Our target is an anti-sigma factor antagonist from Streptomyces.

Here is its sequence: MTPIHDADRPARRLRAEQRTAAGIRVVSLHGEIDHNAKDLLRKALGPYDARPAHIVADLGGVTFLDSSGISVFIAAHQQIADAGGWLRIAAPQEAVREVLRLVTVDSVIACYPTLEQALSG

And here is our starting nanobody, numbered sequentially rather than by an antibody scheme: DVQLVESGGGLVNPGGSLRLSCAASGRTISGYTMGWFRQAPGKEREFVVAIDNKGETADAVSLEGRFTISRDNAKNTVYLQINSLRPEDTAVYYCASRRSSPYNYRYSPGYFDYWGQGTLVTVSS

Here is the predicted structure of the unmutated complex.
């Protein structure tokens, strides 16, 4: 059986939704996080006037993450932490989890296997 | 099982505001997550905002908080307030519903079971 070529899959631009659950802002991300996604990702993780910010980035729908996206996550983490908040990553798929581990993002930003675990802390 | 009818669409100037209504019949909406979606010509139907049975809301980050949903369970109706209208907001706006679930944070159209026929919003240039 021949696997489906990447060229045969439709392109998936990043989409993001946000909601608040018990004072935590949950940002659900879908698609690919590359250089074209930087502006939307910054907006999704960006600081708000309300502080401190408690943010969970749900990567359950993210199929690709590169150095551009990693830079945005690290910058957002620092800005949120400087304001007394926290940023957590939830539910990365296997390929994305391996990228986060390889570049040691998981030693800087808490990563959880599931959204439920990230919300519980 | 649930019928949804949108109203309030029309032609508006850029920078203006508009309020859409979605009247539900057949069942009360009190156990449902209600959402607004939109579809511009030549584009896929996209998520705008939603409100669950407990009143908690979600919105698409790309829309920059310009869209606000509210619900009135006594009138079996949901509303969409659209502010700072832009020409790219021109679309058919759909009301949709599904049973609320405490573990479903996905808002793609495939997660919604009941849909209205849509109401057209046109933002002039």
């Amino acid at each position: 059986m021949t696997p489906i070529h990447d060229a045969d899959r439709p392109a998936r631009r990043l989409r993001a939704e946000q909601r608040t659950a018990a004072g935590i802002r949950v940002v659900s991300l879908h698609g690919e996080i590359d250089h074209n996604a930087k502006d939307l990702l910054r907006k999704a993780l960006g600081p708000y006037d309300a502080r401190p910010a408690h943010i969970v980035a749900d990567l359950g729908g993210v199929t690709f993450l590169d150095s551009s996206g990693i830079s945005v996550f690290i910058a957002a983490h620092q800005q949120i932490a400087d304001a007394g908040g926290w940023l957590r990553i939830a539910a990365p798929q296997e390929a994305v989890r391996e990228v986060l581990r390889l570049v040691t993002v998981d030693s800087v930003i808490a990563c959880y296997p599931t959204l439920e675990q990230a919300l519980s802390g | 099982d649930v019928q949804l009818v949108e109203s309030g669409g029309g032609l508006v100037n850029p920078g203006g505001s508009l309020r859409l209504s979605c009247a539900a019949s057949g069942r009360t909406i009190s156990g449902y997550t209600m959402g607004w979606f939109r579809q511009a010509p030549g584009k896929e139907r996209e998520f705008v905002v939603a409100i669950d049975n407990k009143g908690e809301t979600a919105d698409a980050v790309s829309l920059e908080g310009r869209f606000t949903i509210s619900r009135d369970n006594a009138k079996n109706t949901v509303y969409l307030q659209i502010n700072s209208l832009r020409p790219e907001d021109t679309a058919v706006y759909y009301c949709a519903s599904r049973r609320s679930s405490p573990y479903n944070y996905r808002y793609s159209p495939g997660y919604f079971d009941y849909w209205g026929q849509g109401t057209l919003v046109t933002v002039s240039s």

Every structure and binding outcome we discuss is computed, not measured.

## Variant 1

In terms of predicted binding, Ser108Gly makes the nanobody far superior to its parent, meaning the best design so far. In CDR3, the serine has no steady target contact, and glycine only grazes the target's Glu17. That hardly explains the gain, though glycine may let the loop bend more comfortably. We carry it forward.

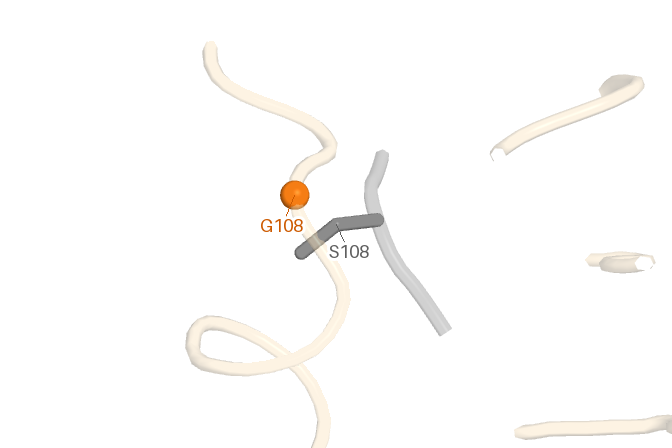
Here is Ser108Gly, with no target residue near enough to draw; close-ups show old side chains in gray, new ones in orange and target residues in blue. These views use one predicted model apiece and draw its polar contacts as dashes; a bond that most other predictions lack is treated as absent in the text.

## Variant 2

Judged against the new parent, Asp59Phe confers diminished predicted binding. This CDR2 position keeps its backbone hydrogen bond with the target's Gln18, and the ring now rests against that residue. But the binder's framework pays: Val61 loses contact with Gln18, and Glu64 loses its salt bridge to the target's Lys43. Aspartate stays.

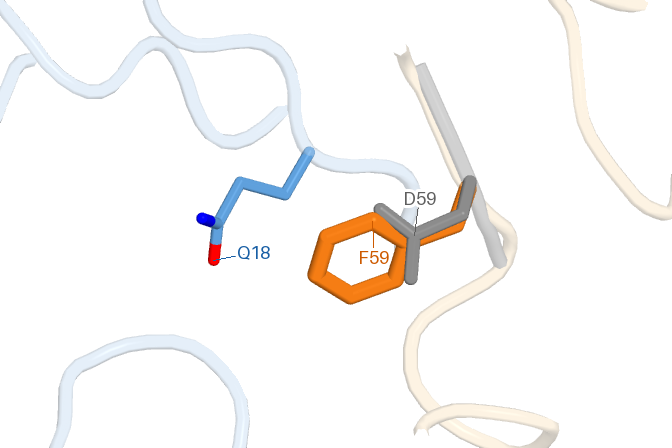
Asp59Phe appears beside the target's Gln18.

## Variant 3

We check Tyr105His in silico, and it looks like an upgrade. The CDR3 tyrosine lies against the target's Arg19, Val26 and Leu115, with a backbone hydrogen bond to Ser28. Histidine keeps only the Arg19 contact. The pose shifts, and Arg19 loses salt bridges from the binder's Asp52 and Glu56 and a hydrogen bond from its Tyr107. Those losses don't explain an improvement, but histidine joins the parent.

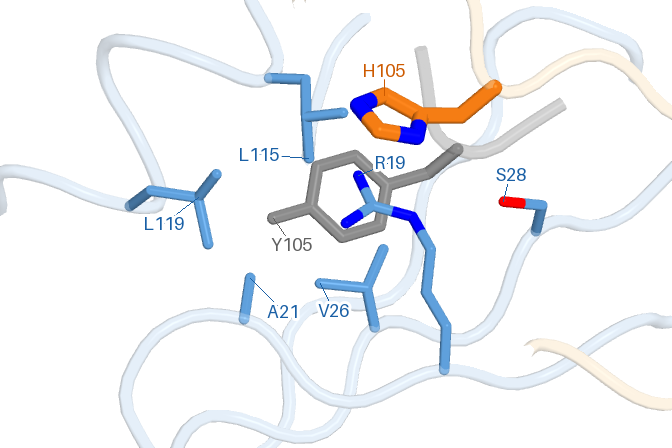
Tyr105His is shown with target residues including Arg19, Val26, Ser28 and Leu115.

## Variant 4

As a binder, Asn53Trp is predicted to be inferior to the parent. Neither residue at this CDR2 position steadily touches the target, so the contacts offer no reason. Perhaps the bulky ring disturbs the loop. We keep asparagine.

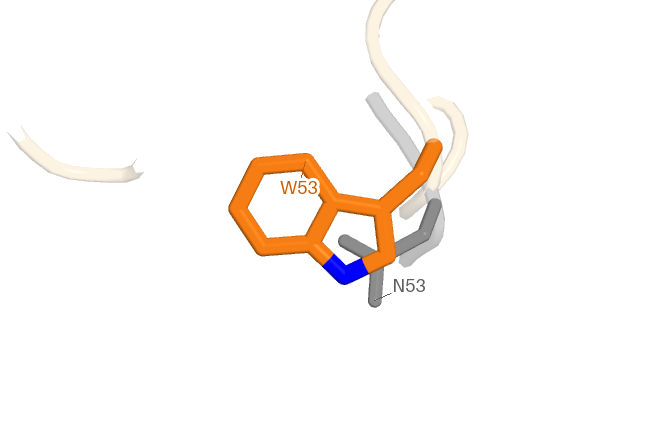
Asn53Trp appears with no target residue close enough to draw.

## Variant 5

Against the parent, Tyr107Phe confers essentially no change in computed binding. Both rings, in CDR3, lean on the target's Glu17, which suggests that the hydroxyl adds little here. The parent retains tyrosine.

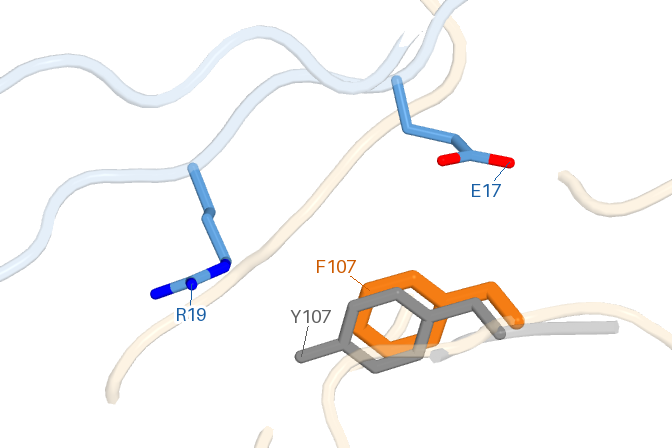
We see Tyr107Phe with the target's Glu17 and Arg19.

## Variant 6

Checked in silico, Glu56Asp+Tyr111Asp looks like a step up. In CDR2, shortening residue 56 removes a glancing contact with the target's Thr20. In CDR3, residue 111 has no steady target contact before or after. The contacts leave the gain unexplained, and we can't credit either edit alone. Both go forward.

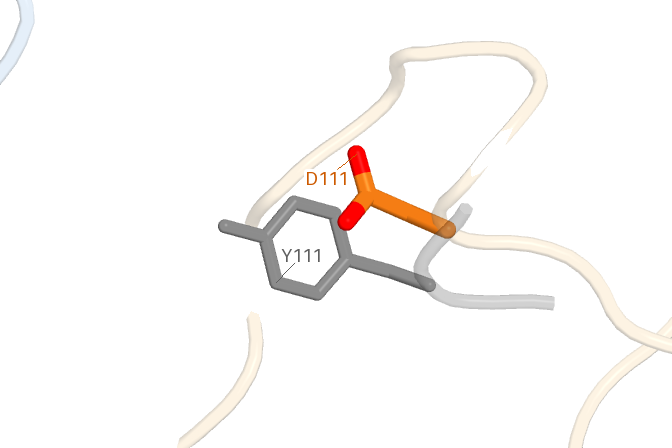
Tyr111Asp is shown, with no target residue within drawing range.

## Variant 7

For modelled binding, Asp59Glu puts the nanobody on par with the parent. Glutamate preserves the charge, the packing against the target's Gln18, and the hydrogen bonding to it, backbone pairing included. There seems to be room for a longer acid, but we stay with aspartate.

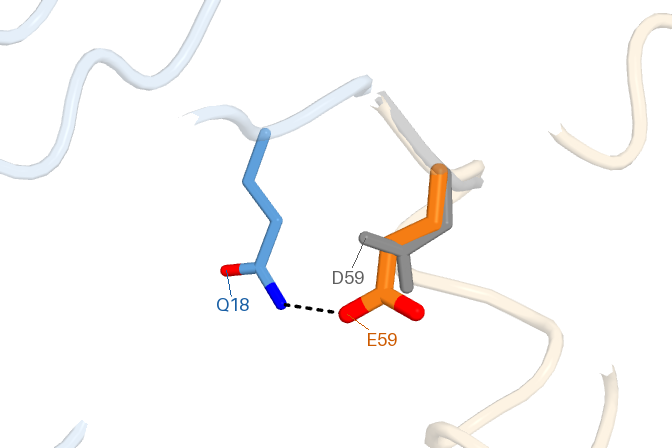
Here is Asp59Glu beside the target's Gln18.

## Variant 8

Judged against the parent, Thr57Arg+Tyr107Asp confers greatly diminished predicted binding. Residue 57, in CDR2, only skims the target either way. Asp107 gains a salt bridge to the target's Arg19, but puts negative charge beside its Glu17. The pose shifts, and the binder's His105 reaches the target's Leu115. Repulsion and the missing ring are plausible costs, though we can't separate the edits. Neither is kept.

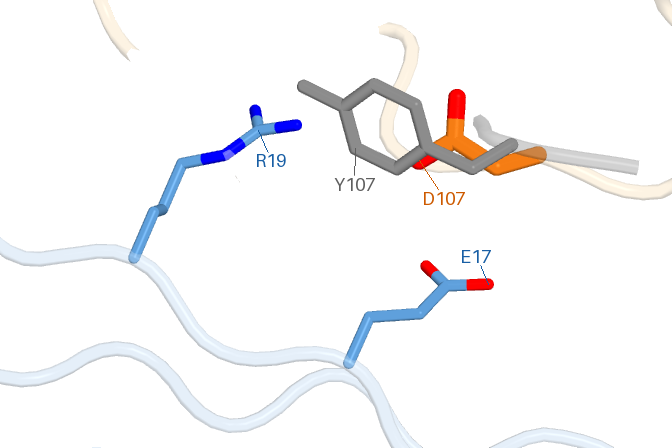
Tyr107Asp appears with the target's Glu17 and Arg19.

## Variant 9

In silico, Asp59Tyr looks like a downgrade. Tyrosine maintains the hydrogen bonding and packing with the target's Gln18, yet the binder's Val61 loses touch with that residue, just as with phenylalanine. An aromatic ring here may crowd its neighbours, and we leave it behind.

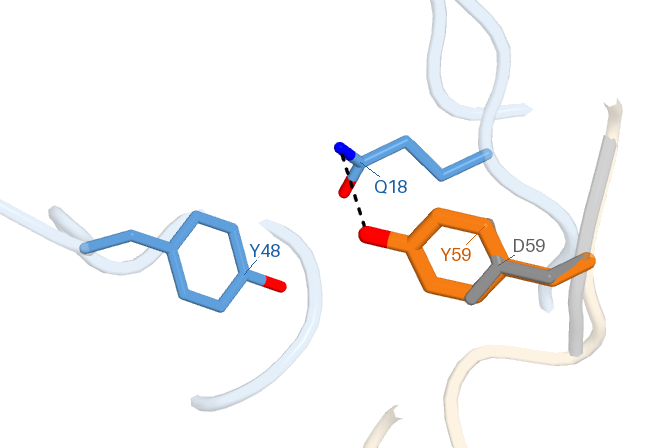
Asp59Tyr is drawn with the target's Gln18 and Tyr48.

## Variant 10

In terms of expected binding, Asp59Leu+His105Glu makes the nanobody far inferior to the parent. Leucine still packs and pairs backbones with the target's Gln18, but gives up the additional hydrogen bond. Glu105 adds a salt bridge to the target's Arg19, which doesn't rescue the pair. Either edit could be responsible, and we drop both.

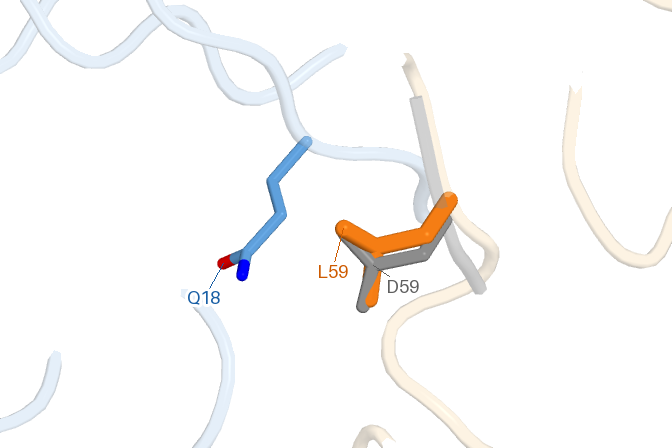
We see Asp59Leu next to the target's Gln18.

## Variant 11

Relative to the parent, His105Phe confers much weaker predicted binding. Phenylalanine reaches beyond the target's Arg19 to its hydrophobic Val26 and Leu115. Meanwhile, Arg19 gains a salt bridge, packing and a hydrogen bond from the binder's Asp52, Ala58 and Tyr107, respectively. So the interface looks richer, and contacts alone can't explain the decline. Histidine stays.

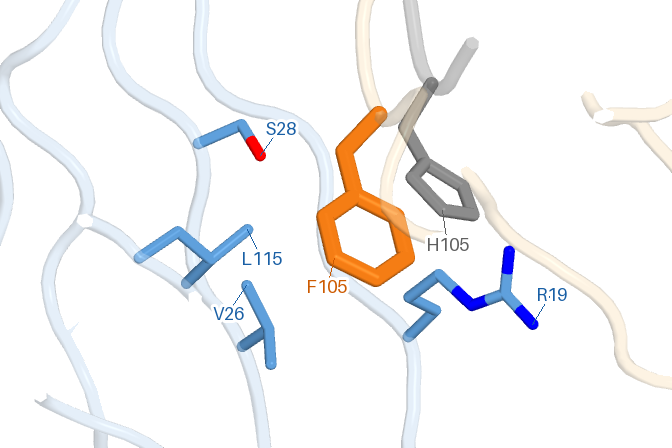
His105Phe appears among the target's Arg19, Val26, Ser28 and Leu115.

## Variant 12

We check Ala58Glu in silico, and it looks like a major downgrade. This CDR2 alanine just brushes the target's Gln18 and Arg19. Glutamate presses against that strand from Glu17 to Arg19, forming a salt bridge with the arginine but approaching the like-charged Glu17. Crowding or repulsion probably outweighs the bridge. We keep alanine.

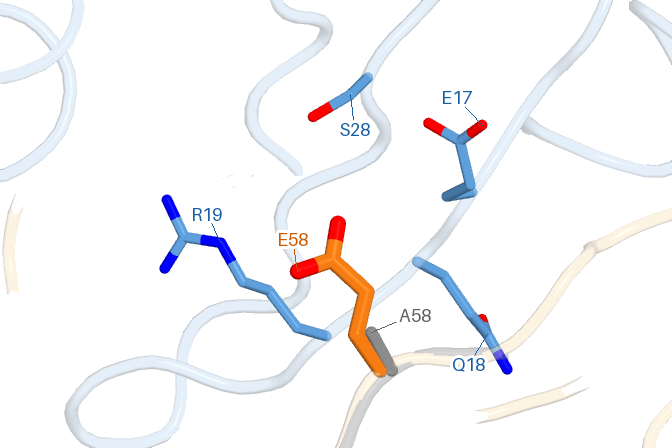
Ala58Glu is shown with the target's Glu17, Gln18, Arg19 and Ser28.

## Variant 13

As a binder, Thr57Gln+His105Ala is predicted to be far inferior to the parent. Glutamine, like threonine, makes only faint target contact. Alanine trades histidine's packing against the target's Arg19 for a backbone hydrogen bond to its Ser28. The lost packing may matter, but this pair doesn't isolate it. Neither edit goes forward.

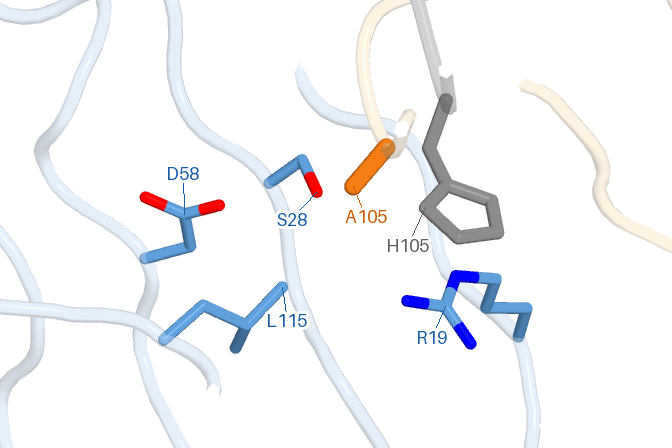
Here is His105Ala with the target's Arg19, Ser28, Asp58 and Leu115.

## Variant 14

Judged against the parent, the reversion His105Tyr confers sharply diminished computed binding. The pose shifts, tyrosine regains the target's Val26 and Leu115, and the binder's Asp52 and Ala58 engage the target's Arg19 again. This echoes phenylalanine: the larger rings may favor a less suitable arrangement despite their added contacts. We hold on to histidine.

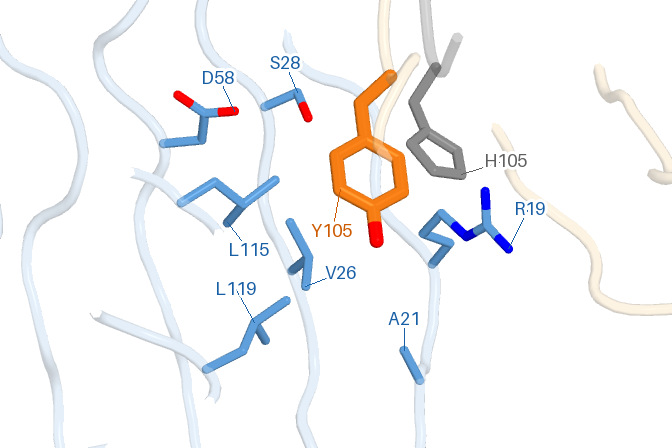
His105Tyr is drawn with target residues including Arg19, Val26, Ser28 and Leu115.

## Variant 15

Checked in silico, Asp59Thr+His105Glu looks like a big step down. Threonine keeps only the backbone hydrogen bond to the target's Gln18, while glutamate replaces packing against the target's Arg19 with a salt bridge. Both variants carrying Glu105 fare poorly, but both also lose Asp59, so the cause remains open. The parent stands.

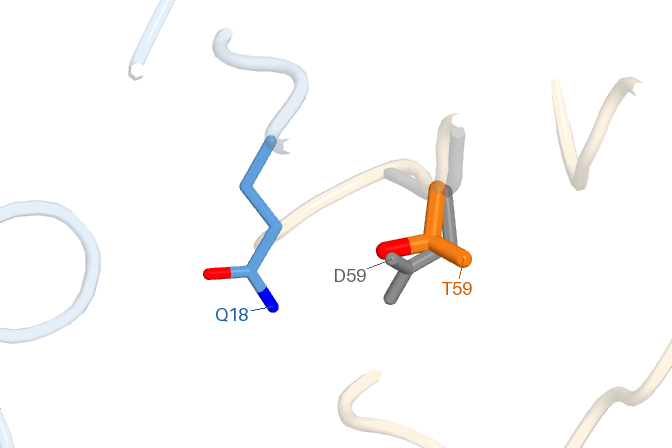
Asp59Thr sits beside the target's Gln18.

## Variant 16

In terms of predicted binding, Ala58His makes the nanobody far inferior to the parent. No reliable bound arrangement emerges, so we have no new contacts to interpret. Taken with glutamate, this suggests little room where alanine meets the target's strand. Alanine stays.

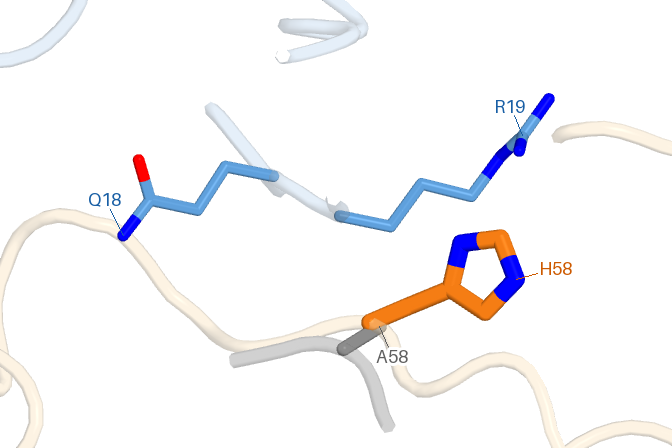
Ala58His appears with the target's Gln18 and Arg19.

## Variant 17

Against the parent, Tyr107Leu confers diminished modelled binding. Leucine still rests on the target's Glu17, so the partner is unchanged. Since phenylalanine is tolerated, a flat ring may fit here better than a branched side chain. We keep tyrosine.

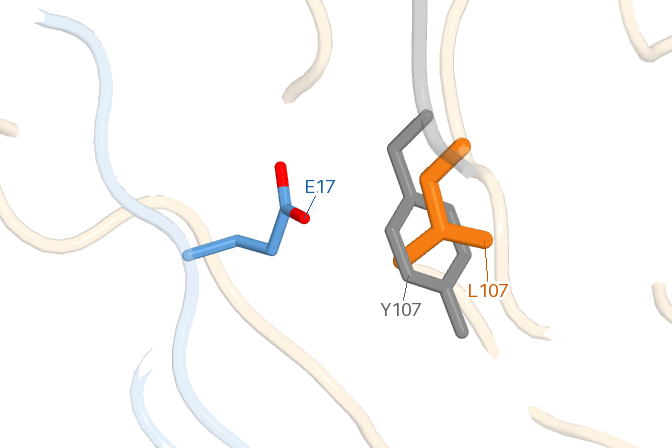
We see Tyr107Leu beside the target's Glu17.

## What this target wants

Our best design carries Tyr105His+Ser108Gly together with Glu56Asp+Tyr111Asp. It is predicted to bind far better than the start, with a confidently modelled interface.

Here is its sequence: DVQLVESGGGLVNPGGSLRLSCAASGRTISGYTMGWFRQAPGKEREFVVAIDNKGDTADAVSLEGRFTISRDNAKNTVYLQINSLRPEDTAVYYCASRRSSPYNHRYGPGDFDYWGQGTLVTVSS

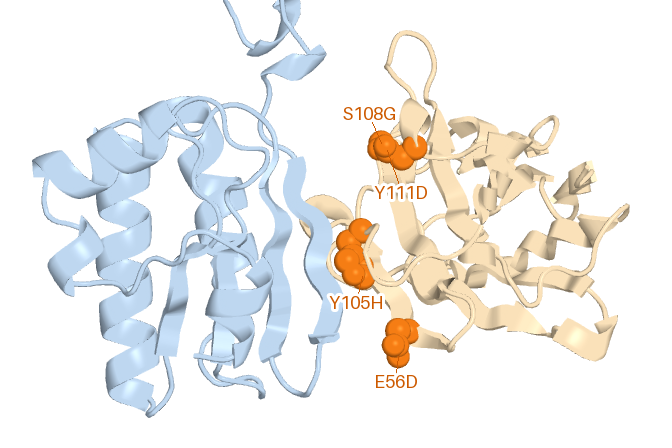
The whole final complex shows the target in pale blue, the binder in pale orange and side chains that differ from the start as orange spheres.

So what should you take away? The predictions favor a binder that pairs with the target's strand, with backbone hydrogen bonds from binder Asp59 to target Gln18 and from binder Val61 to target Ala16. The framework supplies much of the interface, although no edit tests it. Its Val61 also nestles against the target's helical Leu40, Lys43 and Ala44, its Glu64 forms a salt bridge with Lys43, and its Phe47 and Glu44 meet the target's Glu17 and Pro10, respectively.

In the binder's loops, the predictions favor a small alanine at 58, an acid at 59, histidine at 105 against the target's Arg19, an aromatic ring at 107 against the target's Glu17, and glycine at 108. Aspartates at 56 and 111 are supported only as a pair.

They disfavor tryptophan at 53, bulk at 58, phenylalanine or tyrosine at 59 or 105, and probably negative charge near the target's Glu17. And be wary of the target's Arg19: every variant that introduces an acid forming a salt bridge with it is predicted to bind far worse.